Redesigning a minibinder against arsenate reductase

The target was arsenate reductase from Bacteroidota.

Target sequence: MGVISKDKKKITLYYNSENSIGKQTYAYVESADEDILAIDISKTKVTGTQWAEIAHSMNRPVGSLVNQDHPDFKEKYGDQKVDLNEHDWLRVLEKSPSTLAYPVVIKGDRFIPIKNPSDFVKFLDDDSAGIDKPYS

Starting binder sequence: HSGAPLPGETEAERRRRLREEEANRLFAEHMKKLQAIKREMKKHGKTPALRRKQRRTAYAYYYAMQRLFAQ

Every complex described here was modelled, and every binding outcome was a prediction drawn from those models, not a measurement.

The first candidate, Y62F, was predicted to weaken binding relative to the starting design, which remained the template for further substitutions. Phe62 kept the tyrosine's packing against target Tyr28 and Val121 and added a backbone hydrogen bond to Tyr28, so the contacts did not explain the loss.

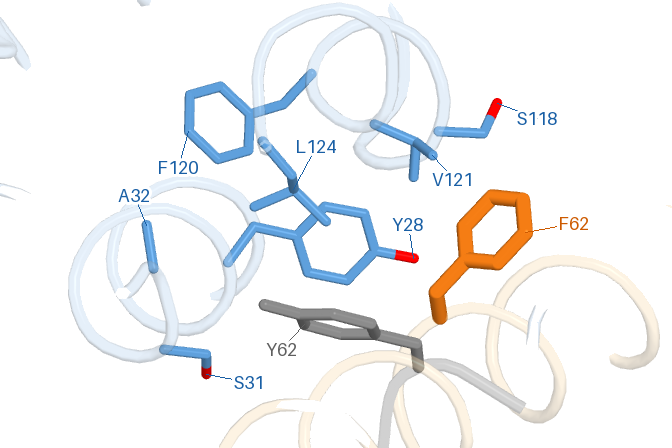
Y62F near target Tyr28 and Val121, with the old side chain gray, the new one orange and target residues blue. Dashes in these pictures mark polar contacts in a single prediction; the discussion ignores those that don't recur across predictions.

Y61R/Q66L came out far behind in the prediction. Binder Tyr61 had rested on target Ala27 and Tyr28, whereas Gln66 had no stable partner. The candidate could not be placed reliably on the target. Trading aromatic packing for a charge was a plausible cause, though neither substitution was tested alone.

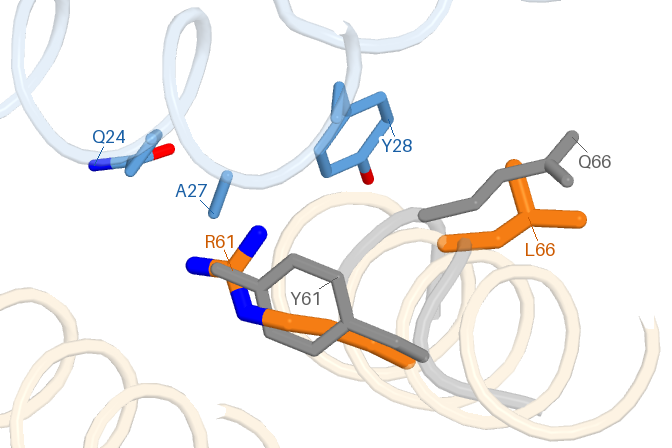
Y61R/Q66L laid onto the template's pose, beside target Gln24, Ala27 and Tyr28.

With L34H, predicted affinity was much lower. Leu34, on the binder's first helix, had packed against target Glu30 and Ser31, and with histidine the binding mode became uncertain. A rigid, polar ring may have fitted poorly there.

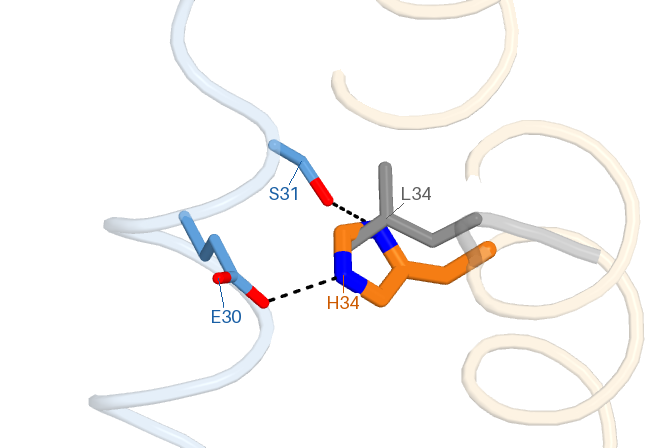
L34H beside target Glu30 and Ser31.

Y62M/F69Y left predicted affinity about the same and was not kept. Met62 retained target Tyr28 and Val121 and also reached Phe120 and Leu124. Binder residue 69 moved from target Gln24 to Pro117, while binder Met31 lost target Tyr26. Gains and losses may have cancelled.

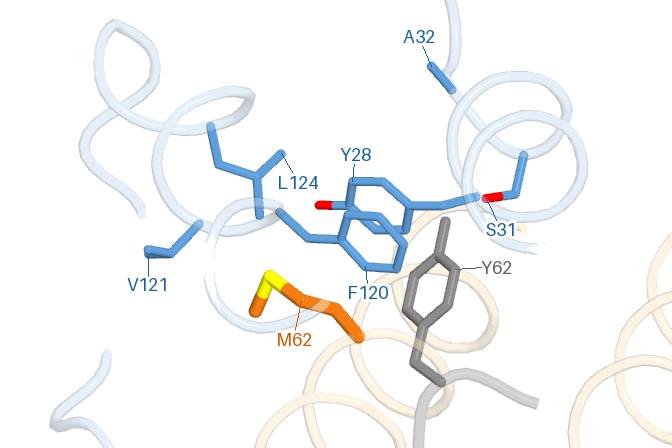
Y62M among target Tyr28, Phe120, Val121 and Leu124.

Q54R was predicted to strengthen binding greatly and became the template. Gln54, on the binder's second helix, had hydrogen-bonded to the backbone of target Ser31 and Ala32. Arginine kept the Ser31 bond, packed against Ser31 and Asp33, and formed a salt bridge with Asp33. That charge pairing probably outweighed the contacts that binder His30 and Leu34 lost with target Ser31.

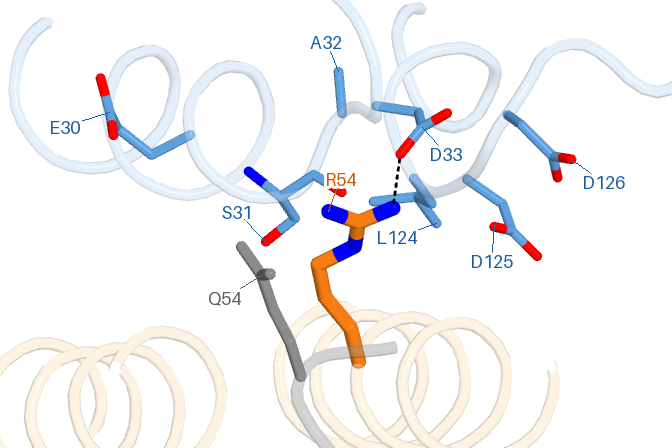
Q54R with target Ser31, Ala32 and Asp33.

E20D/R54K fell far behind the new template in the prediction. Binder Glu20 had only grazed target Ser20, while Arg54 had engaged target Ser31 and Asp33, and no dependable complex emerged without them. Lysine kept the charge but lacked arginine's broad hydrogen-bonding group, a possible cause that could not be separated from E20D.

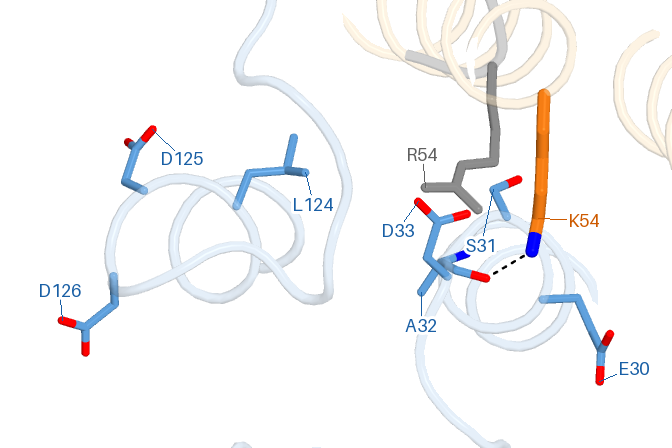
R54K near target Ser31 and Asp33.

A58F was predicted to weaken binding sharply. Binder Ala58 had lightly touched target Tyr28, Ser31 and Leu124. Phenylalanine packed against target Tyr28, Ser31, Val121 and Ile131, but binder Arg51 lost its salt bridge to target Asp33, and Arg54 its hydrogen bond to target Ser31. The bulky ring may have pushed these polar pairs apart.

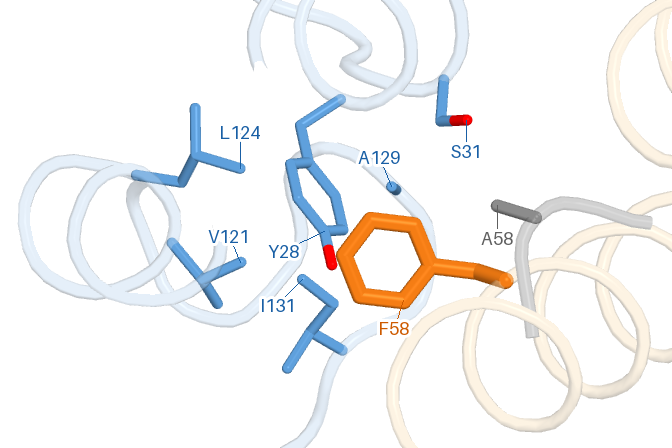
A58F among target Tyr28, Ser31, Val121 and Ile131.

Predicted affinity was lower for N24E/M65L. At binder position 24, a hydrogen bond to target Lys23 became a salt bridge, and Leu65 added target Pro117 to methionine's contact with Gln24. Despite these and other gains, binder Arg51 lost target Asp33 and binder Tyr61 lost target Tyr28, which perhaps mattered more.

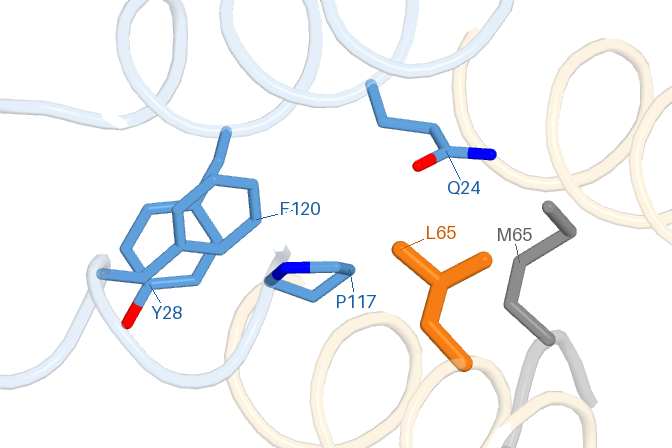
M65L beside target Gln24 and Pro117.

N24Q/K46A came out far behind in the prediction. Gln24 preserved the hydrogen bond to target Lys23, but alanine removed the bond from Lys46, in the binder's loop, to the backbone of target Asp33. Binder Arg51 also lost its salt bridge there, suggesting that the hold on Asp33 mattered.

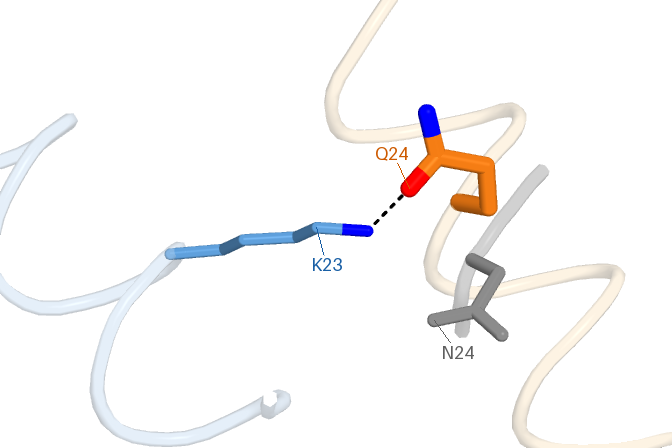
N24Q beside target Lys23.

For H30Y/Y61E, predicted affinity dropped steeply. Binder His30 and Tyr61 had both leaned on target Ala27, with Tyr61 also covering target Tyr28, and the candidate found no convincing position. Either a larger ring at 30 or a carboxylate against that nonpolar surface could have been responsible.

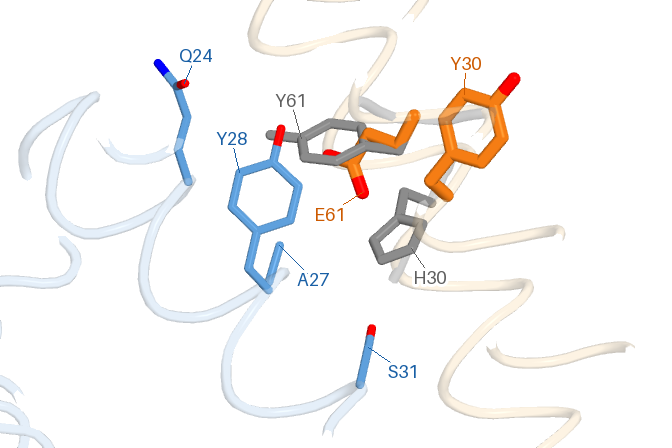
H30Y/Y61E laid onto the template's pose, near target Ala27, Tyr28 and Ser31.

R55A/A58V was predicted to strengthen binding, and both substitutions joined Q54R in the template. Binder Arg55 had lacked a steady partner, whereas Ala55 met target Asp127. Val58 turned alanine's glancing contacts with target Tyr28, Ser31 and Leu124 into packing, and binder Arg52 and Arg56 gained target Ala129 and Ile131, respectively. Together, the pair seemed to seat the second helix more snugly.

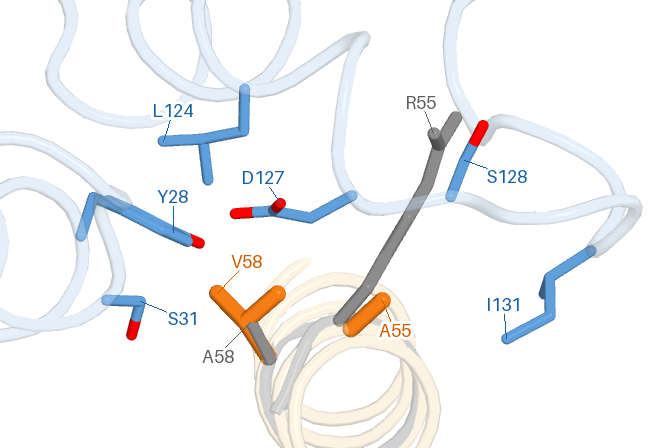
R55A/A58V near target Tyr28, Ser31, Leu124 and Asp127, with the old binder laid onto the new pose.

V58F/Y59R gave much lower predicted affinity. Phe58 reached more of the target than valine had, but Arg59 merely brushed target Ile131, where tyrosine had spanned Val121, Ser128, Ile131, Lys133 and Pro134. The binder shifted, and its first helix lost contacts with target Tyr26 and Ala27. Crowding at 58 and the missing ring at 59 may both have contributed.

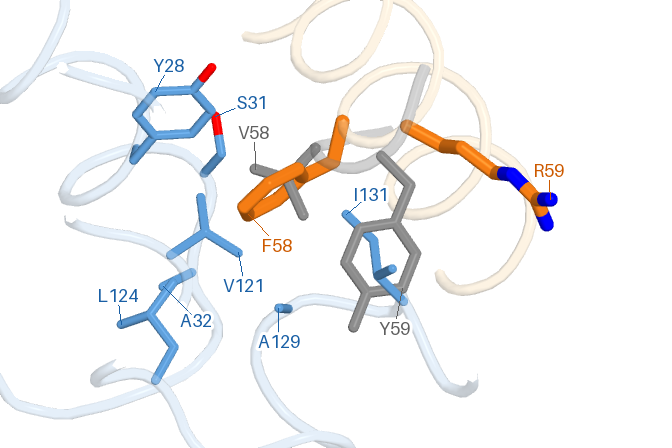
V58F/Y59R among target Tyr28, Val121, Leu124 and Ile131.

M31S was predicted to weaken binding greatly. Binder Met31 had lain across target Tyr26, Ala27 and Glu30, and the short, polar serine held none of them. Binder Asn24, Phe27 and His30 lost contacts too, suggesting that methionine helped anchor the first helix.

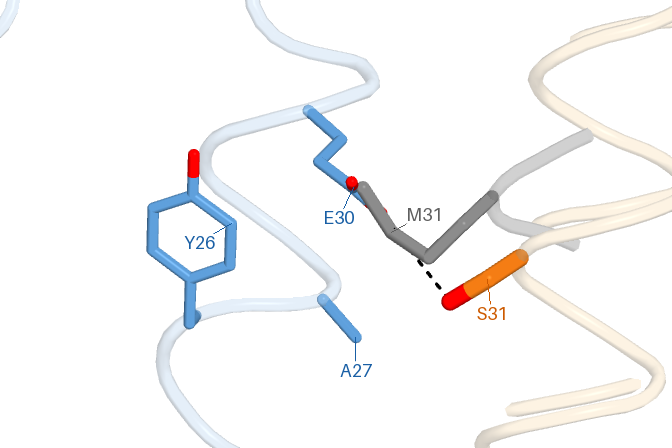
M31S beside target Tyr26, Ala27 and Glu30.

Y61V/Y62T came out behind in the prediction. Val61 lost target Tyr28 and scarcely reached Ala27, while Thr62 kept target Tyr28 but exchanged Ser118 and Pro134 for Gln24. The binder moved, and new salt bridges from its Arg51 and Arg54 to target Asp132 apparently could not replace the aromatic packing.

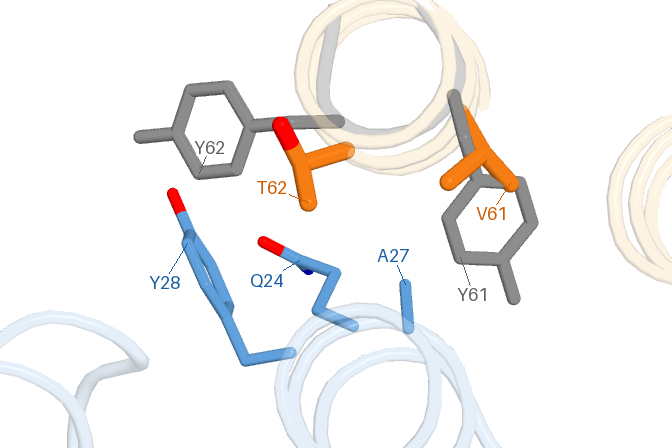
Y61V/Y62T near target Gln24, Ala27 and Tyr28, with the old binder laid onto the new pose.

With Y62L, predicted affinity was far lower. Binder Tyr62 had linked target Tyr28, Ser118 and Pro134, and the leucine version yielded no trustworthy arrangement. Given the earlier phenylalanine result, hydrophobicity alone seemed insufficient here.

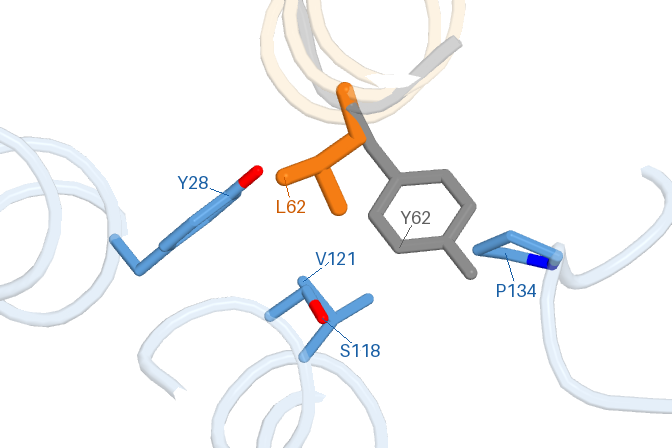
Y62L laid onto the template's pose, with target Tyr28, Ser118 and Pro134.

M31Y trailed far behind in the prediction. Of methionine's target partners, tyrosine kept Tyr26 but lost Ala27 and Glu30, and binder Lys46 and Arg51 let go of target Asp33. With serine also disfavored, the site appeared to suit a long, flexible, nonpolar chain.

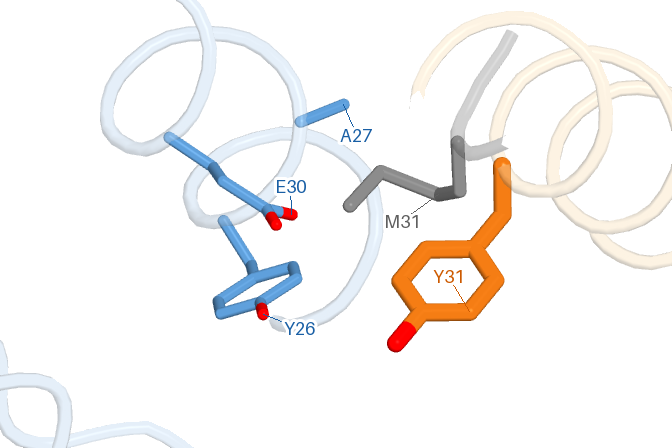
M31Y beside target Tyr26, Ala27 and Glu30.

Y63D left predicted binding essentially unchanged, and the template stayed as it was. Aspartate gave up most of the tyrosine's contact with target Pro134, while binder Tyr62 gained target Tyr135. The ring at 63 therefore seemed dispensable.

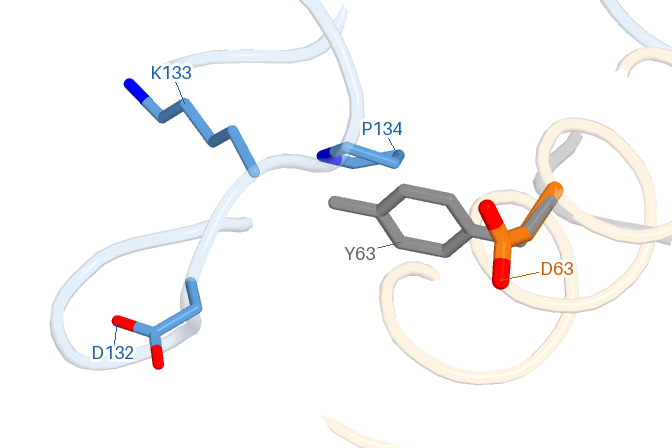
Y63D near target Asp132, Lys133 and Pro134.

L34M/R56M was predicted to weaken binding severely. Both methionines kept the existing target partners, Glu30 and Ser31 for position 34 and Ile131 for position 56, so local contacts offered no explanation. Elsewhere, despite some gains, binder Asn24, Phe27 and Met31 lost target Lys23, Tyr26 and Ala27, respectively, hinting at a loosened first helix.

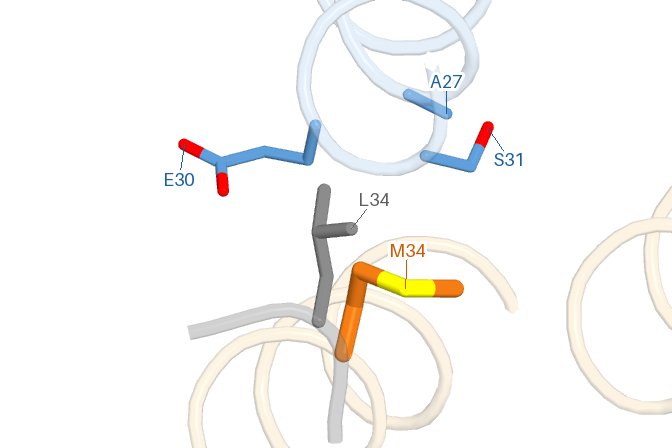
L34M beside target Ala27, Glu30 and Ser31.

The best design overall was Q54R/R55A/A58V, with a confidently modelled interface and much higher predicted affinity than the starting binder.

Final binder sequence: HSGAPLPGETEAERRRRLREEEANRLFAEHMKKLQAIKREMKKHGKTPALRRKRARTVYAYYYAMQRLFAQ

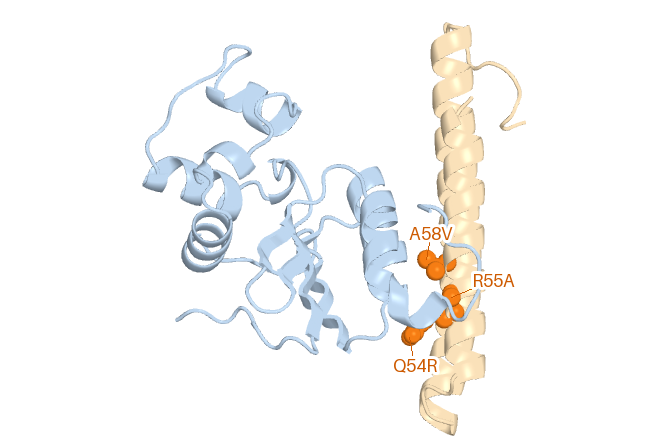
The final complex, with the target pale blue, the binder pale orange and the Q54R/R55A/A58V side chains as orange spheres.

The predictions favored a binder that combined polar contacts around target Asp33 with close packing from target Tyr26 to Ser31. The clearest gain was arginine at binder position 54, which in the final model bridged target Asp33 and Asp127, while binder Lys46 and Arg51 also held Asp33. Alanine at 55 and valine at 58 were favored as a pair. The preferred packing surface kept Met31 and Leu34 on the binder's first helix and tyrosines at 59, 61 and 62 on its second, although 59 and 61 were only changed alongside other positions.

The predictions disfavored phenylalanine at binder position 58, serine or tyrosine at 31, histidine at 34, leucine or phenylalanine at 62, and candidates with lysine at 54 or a charge at 59 or 61. Extra contacts at one site often failed to raise predicted affinity when the hold on target Asp33 or the packing of the binder's first helix loosened.